Client: The target is a putative tRNA (cytidine(34)-2'-O)-methyltransferase from the Terrabacteria group.

Target sequence: MPKIILVEPEIPQNTGNIARLTAANQIPLVLLGKLGFSLDDKRVKRAGLDYWPYVNWHHDPDTMTYLKSCNRNNLFFLSTHSTTPYTNAAFTDESMLVLGGESKGLPPHIHEQFKERFITIPMASPHIRSLNLSNATAIVLYEILRQTKHPL

Starting minibinder: GMTPDEIVEFAEAEPAYYLENGEVLGSSEEVGRILYAMRDASLADFRSDVKRYEETGDESLIDKIINAFLNFLSLYLSDKEVQKIEDAID

The predicted pose of the binder on its target:
């Protein structure tokens, strides 16, 4: 079963939209580290609408312990700093998609520790403006589901 | 913050500017097709909910309109810009 992992998410609407996406696909959501908002935030609740009871999620404040406990070959880190397109990744039912926070992305020590596991969404322009976190998550998740032949 | 009628008026007016003048953030050809499909879905959702609000006055639709509208804007604006707009609505 694929899994979505958010490291230090900051914008409640994005986390709420991603939670809704995970509930719709019946996959787990993991929140790691310090959250930039309370899960009681009105904006998180608005973005999740009536899906929150169906979200399989938990929060672990210890990011590196969690990631180091994972099978490294199952981890895929989405970043604009990689040159490996997400379509080149060989995803499985055990794949874990890791995304960073909206302001700074993934912390540098995660990049250093897991460098070979980093993937990107190719952009037409070299002028950099990051995709919205929930849109980026949806793009890569549906590629994972396409490769593993999960029904949509 | 904005009143329900102000939100609806804003959500109806703003998409025309982005459809005529905006550039969807940084898409490649393949990713661009996906992003344009997401745009069209978000646009359809908030237009449908706006029409229902205008016909019924049902204020329970306002959160759905805000959500669909912000999802449309997320294809053109940075995360921080979208957050500022949501804060101004609230």
């Amino acid at each position: 079963m694929p899994k979505i992992i958010l490291v230090e998410p900051e914008i409640p609407q994005n986390t709420g939209n991603i939670a809704r996406l995970t509930a719709a696909n019946q996959i787990p959501l993991v929140l790691l580290g310090k959250l930039g908002f309370s899960l009681d935030d009105k904006r998180v609740k608005r973005a999740g609408l009536d899906y929150w009871p169906y979200v399989n999620w938990h929060h672990d404040p210890d990011t590196m312990t969690y990631l180091k406990s994972c099978n490294r070959n199952n981890l895929f880190f989405l970043s604009t700093h990689s040159t490996t397109p997400y379509t080149n990744a060989a995803f499985t039912d055990e794949s874990m998609l890791v995304l960073g926070g909206e302001s700074k992305g993934l912390p540098p020590h995660i990049h250093e520790q897991f460098k070979e596991r980093f993937i990107t969404i190719p952009m037409a322009s070299p002028h950099i403006r990051s995709l919205n976190l929930s849109n980026a998550t949806a793009i890569v998740l549906y590629e994972i589901l396409r490769q593993t032949k999960h029904p949509l | 913050g904005m009143t329900p009628d102000e939100i609806v008026e804003f959500a109806e007016a703003e998409p025309a500017y982005y459809l005529e003048n905006g550039e969807v953030l940084g898409s490649s050809e393949e990713v661009g097709r996906i992003l344009y499909a997401m745009r069209d879905a978000s646009l359809a959702d908030f237009r449908s909910d706006v029409k229902r609000y205008e016909e019924t006055g049902d204020e329970s639709l306002i959160d759905k309109i805000i959500n669909a509208f912000l999802n449309f804007l997320s294809l053109y604006l940075s995360d921080k810009e979208v957050q500022k707009i949501e804060d101004a609505i609230d």

Consultant: Every structure and binding outcome here is a computed prediction, not a measurement.

Client: Relative to the starting design, is Lys80Phe a tighter or a looser binder?

Consultant: Neither; predicted affinity is about the same. The binder's Lys80, in helix 4, only grazes the target's Ser103, whereas phenylalanine packs against Ile11, Glu102 and Ser103. That extra contact brings no clear gain here, so the starting design remains the running best.

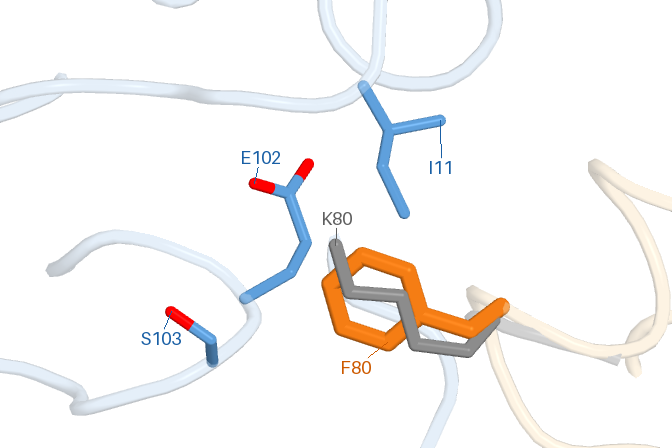
Lys80Phe by the target's Ile11, Glu102 and Ser103, with the old side chain gray, the new one orange and target residues blue. Each close-up shows one of several predicted models, with close polar atoms joined by dashes; a bond that most other predictions lack is treated as absent in the text.

Client: Would dropping Glu81Tyr from the panel mean missing a better binder?

Consultant: No, drop it; predicted binding declines. Glu81, in binder helix 4, forms a salt bridge with the target's Arg129, while tyrosine finds no lasting contact. A bulky, neutral ring may be a poor neighbor for this arginine.

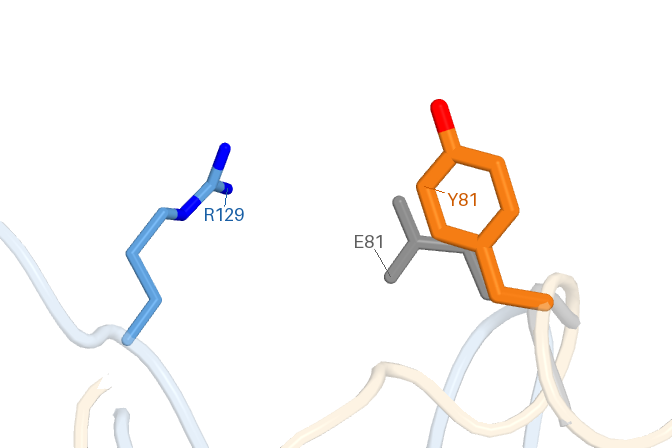
Glu81Tyr and the target's Arg129.

Client: Should I prioritize Lys64Glu?

Consultant: No; predicted binding falls sharply. Lys64, in binder helix 3, just brushes the target's Leu49, yet with glutamate there is no reliable bound structure. So light a contact doesn't explain this, though reversing the charge might disturb the binder itself.

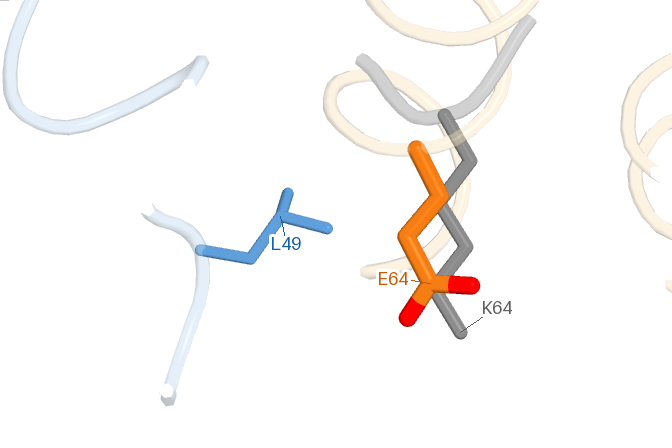
Lys64Glu and the target's Leu49.

Client: What's the binding outcome of Leu70Ala?

Consultant: A large predicted reduction. Leu70, in binder helix 3, rests against the target's Gln13, and the alanine variant has no dependable placement. A lone methyl group probably leaves too much of that space unfilled.

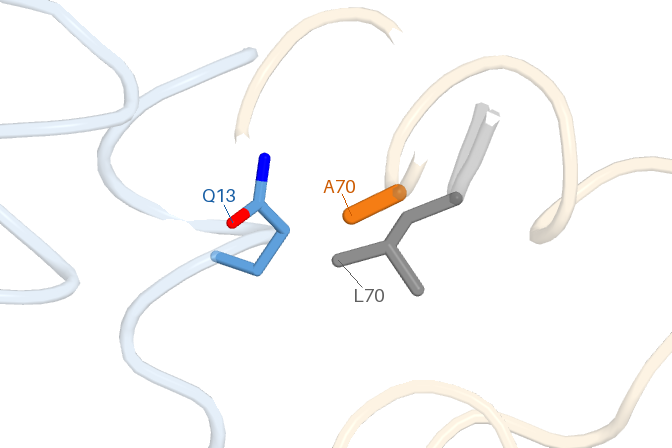
Leu70Ala and the target's Gln13.

Client: Can I order Ser28Asn without worrying about losing binding?

Consultant: Yes, binding is expected to hold steady. Ser28, in a binder loop, has no consistent target contact, and asparagine only skims Pro122, Met123 and Ala124. Either small polar residue seems acceptable at this edge. The running best is unchanged.

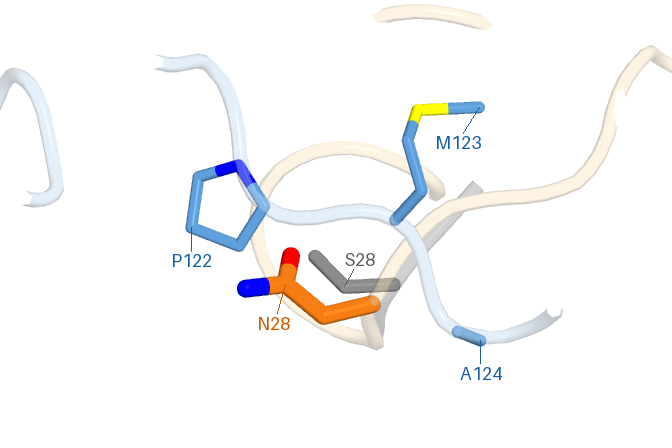
Ser28Asn near the target's Pro122, Met123 and Ala124.

Client: Is Gly26Phe+Leu35Thr+Ile66Trp tighter or looser than the running best?

Consultant: Far looser by prediction, with no trustworthy bound arrangement. The binder's loop residue Gly26 lightly touches the target's Met123 and Ala124, Leu35 in helix 2 packs against Ile139, and Ile66 in helix 3 lies against Arg46. Large rings could crowd the site, and threonine offers less hydrophobic surface than leucine, but the blame can't be divided.

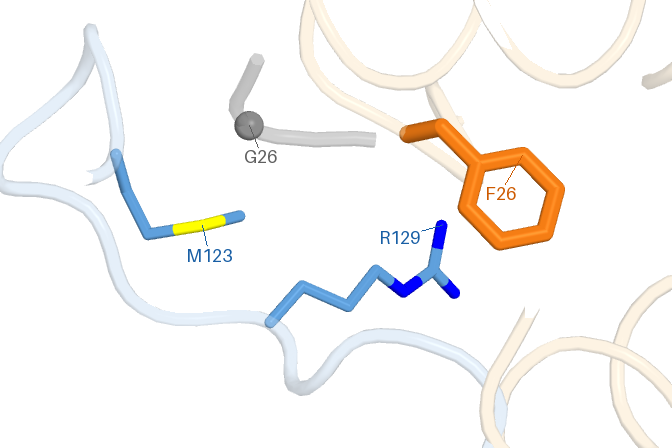
Gly26Phe, overlaid on the earlier design's pose, with the target's Met123 and Arg129.

Client: I'm tempted to drop Asp63Glu. Would I miss a better binder?

Consultant: No; modelled binding declines steeply. Asp63, in binder helix 3, packs against the target's Arg46 and forms a salt bridge with it. Glutamate keeps the charge, yet the complex becomes uncertain. Its extra methylene may misplace the carboxylate, suggesting that length matters here.

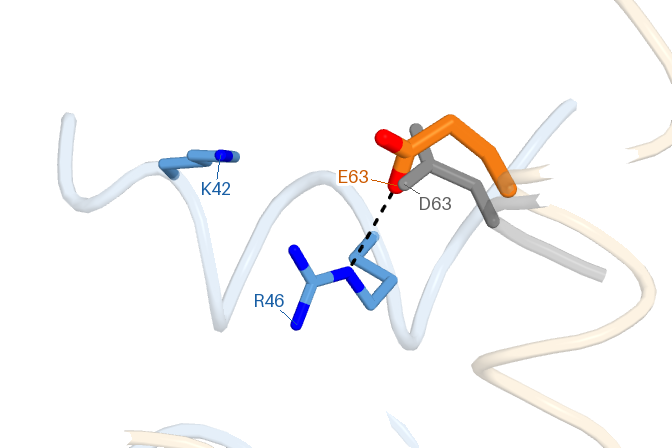
Asp63Glu with the target's Lys42 and Arg46.

Client: Does Glu81Asp deserve priority?

Consultant: Not particularly; predicted binding is essentially unchanged, and the running best stays. The shorter aspartate gives up the salt bridge and hardly reaches the target's Arg129. The bridge therefore looks dispensable, and tyrosine's penalty may instead reflect its bulk or the loss of nearby negative charge.

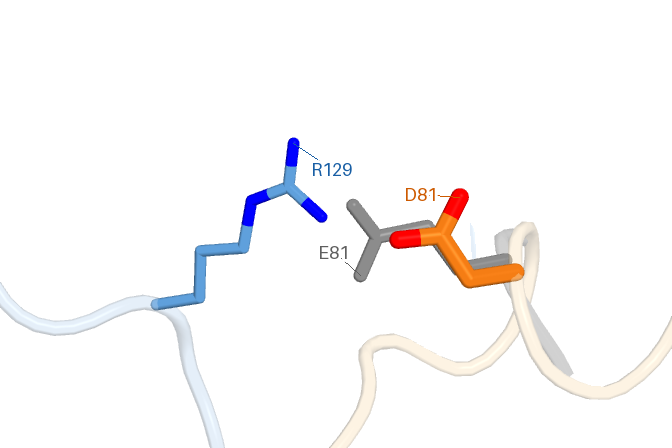
Glu81Asp and the target's Arg129.

Client: What comes of Leu25Phe+Ser28His+Asp79Gly?

Consultant: A large reduction in predicted binding, and no convincing pose. In the binder's loop, Leu25 packs against the target's Arg129, while Ser28 has no steady partner. Asp79, in helix 4, contacts Ile11 and Glu102 and hydrogen-bonds to Asn132. Glycine removes that side chain and may loosen the helix, but the new loop rings could also be responsible.

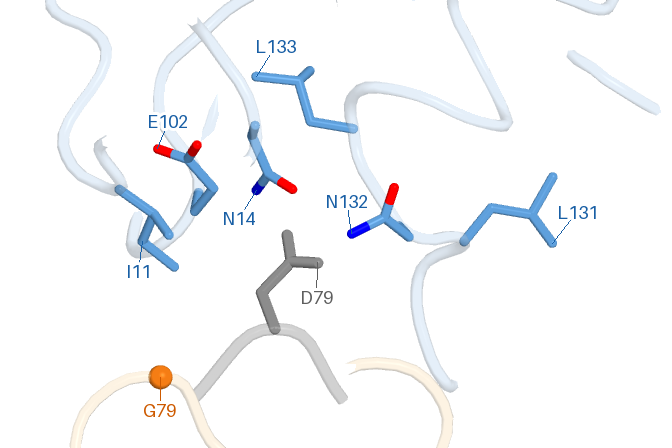
Asp79Gly, overlaid on the earlier design's pose, with the target's Ile11, Asn14, Glu102 and Leu131 to Leu133.

Client: Can I order Asp90Glu without losing binding?

Consultant: No, binding is predicted to drop. Asp90, the binder's last residue, forms salt bridges with the target's Lys42 and Arg46; glutamate keeps only Arg46. Hydrogen bonds appear from binder Asn67 to target Gln13 and from binder Asp79 to target Asn14, but apparently don't compensate. The shorter acid seems better placed between the basic residues.

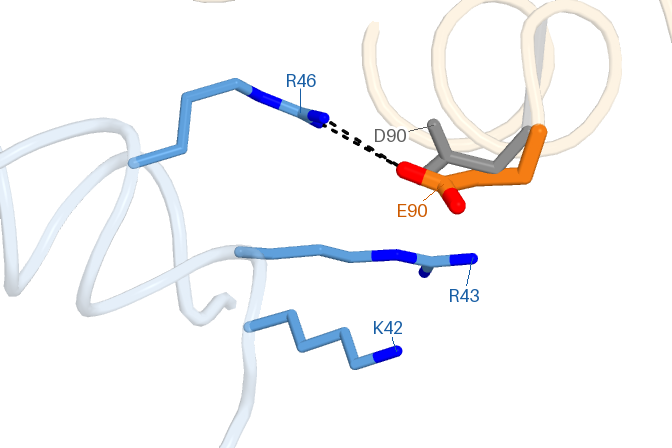
Asp90Glu with the target's Lys42, Arg43 and Arg46.

Client: Is Glu30Met a tighter or a looser binder?

Consultant: Looser, as modelled. Glu30, in binder helix 2, has no persistent target contact, and methionine merely grazes Tyr86, Thr87 and Glu143. The contacts don't account for the decline; perhaps a hydrophobic side chain gains too little burial there.

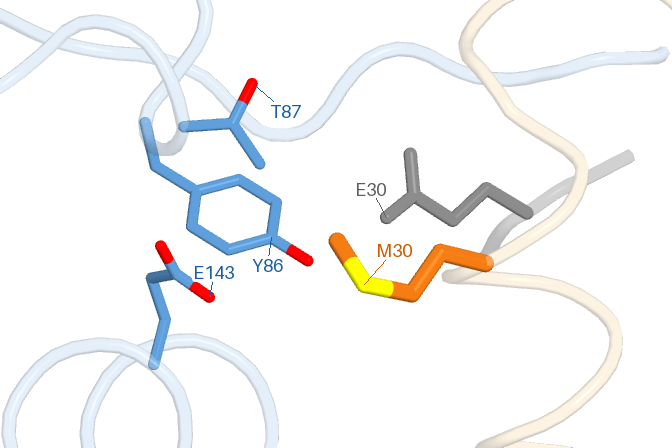
Glu30Met near the target's Tyr86, Thr87 and Glu143.

Client: If I drop Asp79Ser+Asp87Gln+Asp90Trp, do I miss a better binder?

Consultant: No; predicted binding is far weaker, with no reliable docking. Binder Asp79 hydrogen-bonds to the target's Asn132, Asp87 in helix 4 pairs with Arg43, and Asp90 with Lys42 and Arg46. Neutral replacements can't form salt bridges with that basic patch, a plausible cause, though no substitution is isolated.

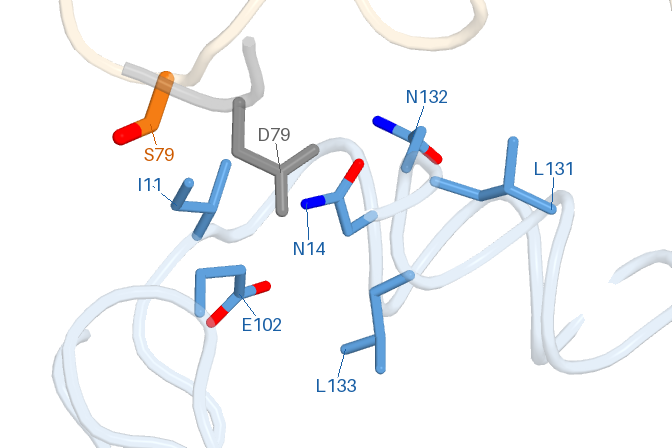
Asp79Ser with the target's Ile11, Asn14, Glu102 and Leu131 to Leu133.

Client: Should I prioritize Leu25Pro+Ser28Asn+Lys80Phe?

Consultant: Yes; predicted binding rises, making this the running best. Pro25 keeps leucine's packing on the target's Arg129 and adds Leu131. Asn28 brushes Pro122, and Phe80 again covers Ile11, Glu102 and Ser103. The backbone of binder Leu75 also gains a hydrogen bond to Arg129. Proline may stiffen the loop in a useful shape. Ser28Asn and Lys80Phe are each neutral alone, but Leu25Pro never appears alone, so the credit belongs to the combination.

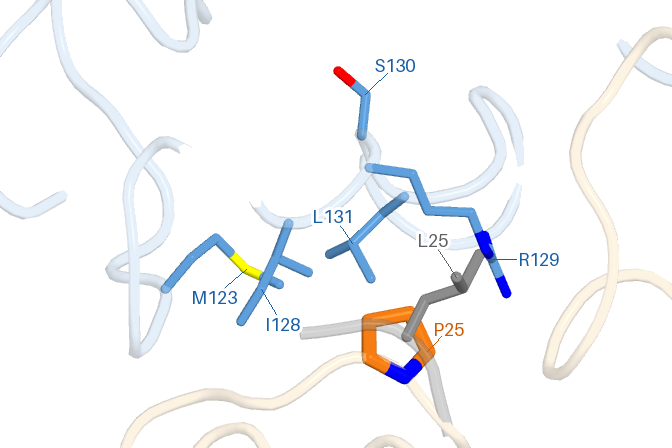
Leu25Pro with the target's Met123 and Ile128 to Leu131.

Client: On that new running best, what's the outcome of Val31Ile+Met38Thr+Asp79Glu?

Consultant: A large predicted reduction. In binder helix 2, Val31 packs against the target's Tyr86 and Ile121, and Met38 against Asn135; both replacements make only glancing contact. Glu79 remains near the like-charged Glu102 and hydrogen-bonds to the Leu133 backbone, but loses Ile11 packing and the hydrogen bond to Asn132.

Binder Ser27 gains a hydrogen bond to the target's Pro122 backbone, but Gly26 loses its backbone bond with Ala124, Leu35 leaves Leu131, and Leu70 leaves Gln13. The changed side-chain sizes may jointly unseat the binder.

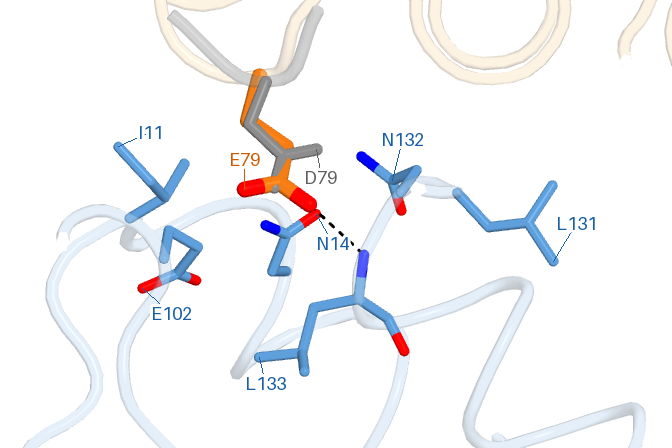
Asp79Glu with the target's Ile11, Asn14, Glu102 and Leu131 to Leu133.

Client: Can I order Gly26Asp without worrying about losing binding?

Consultant: Yes, predicted binding improves, and it becomes the running best. In the proline-containing binder loop, Gly26 makes a backbone-to-backbone hydrogen bond with the target's Ala124. Aspartate keeps it and also packs against Ala124. It forms no salt bridge, so the gain may come from closer fit and a less flexible loop.

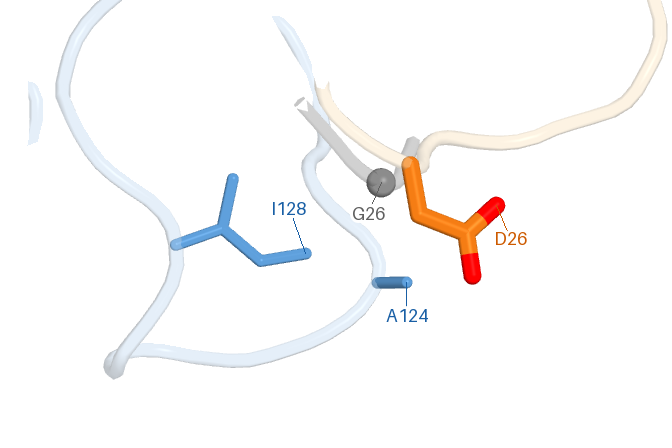
Gly26Asp with the target's Ala124 and Ile128.

Client: Which design is best overall?

Consultant: The one carrying Leu25Pro+Gly26Asp+Ser28Asn+Lys80Phe. It is predicted to bind far better than the start, with a confidently modelled interface.

Its sequence: GMTPDEIVEFAEAEPAYYLENGEVPDSNEEVGRILYAMRDASLADFRSDVKRYEETGDESLIDKIINAFLNFLSLYLSDFEVQKIEDAID

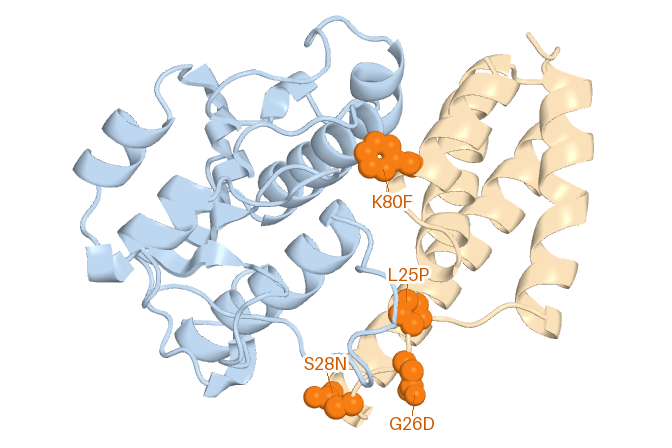
The whole final complex, target pale blue and binder pale orange, with side chains that differ from the start as orange spheres.

Client: What does this target want from a binder?

Consultant: The predictions favor acids facing the target's Lys42, Arg43 and Arg46: binder Asp63, Glu86, Asp87 and Asp90, with aspartate preferred to glutamate at 63 and 90. They also favor a compact loop, with binder Pro25 against the target's Arg129 and Leu131, and Asp26 against Ala124.

The modelled interface relies on hydrophobic bulk at binder Leu70, against the target's Gln13. Binder Val31, Leu35, Met38 and Ile66 add packing and Asp79 bonds to the target's Asn132, though these are only changed in groups. Phe80 adds aromatic contact, while binder Asn71 and Ser74, never varied, hydrogen-bond to the target's Gln13, Asn17 and Asn135.

The predictions argue against shrinking Leu70, reversing the charge of Lys64, or placing methionine at 30 or tyrosine at 81. They also counsel caution with rings at 25 or 26 and with neutralizing the binder's C-terminal acids, although that evidence comes only from combined substitutions.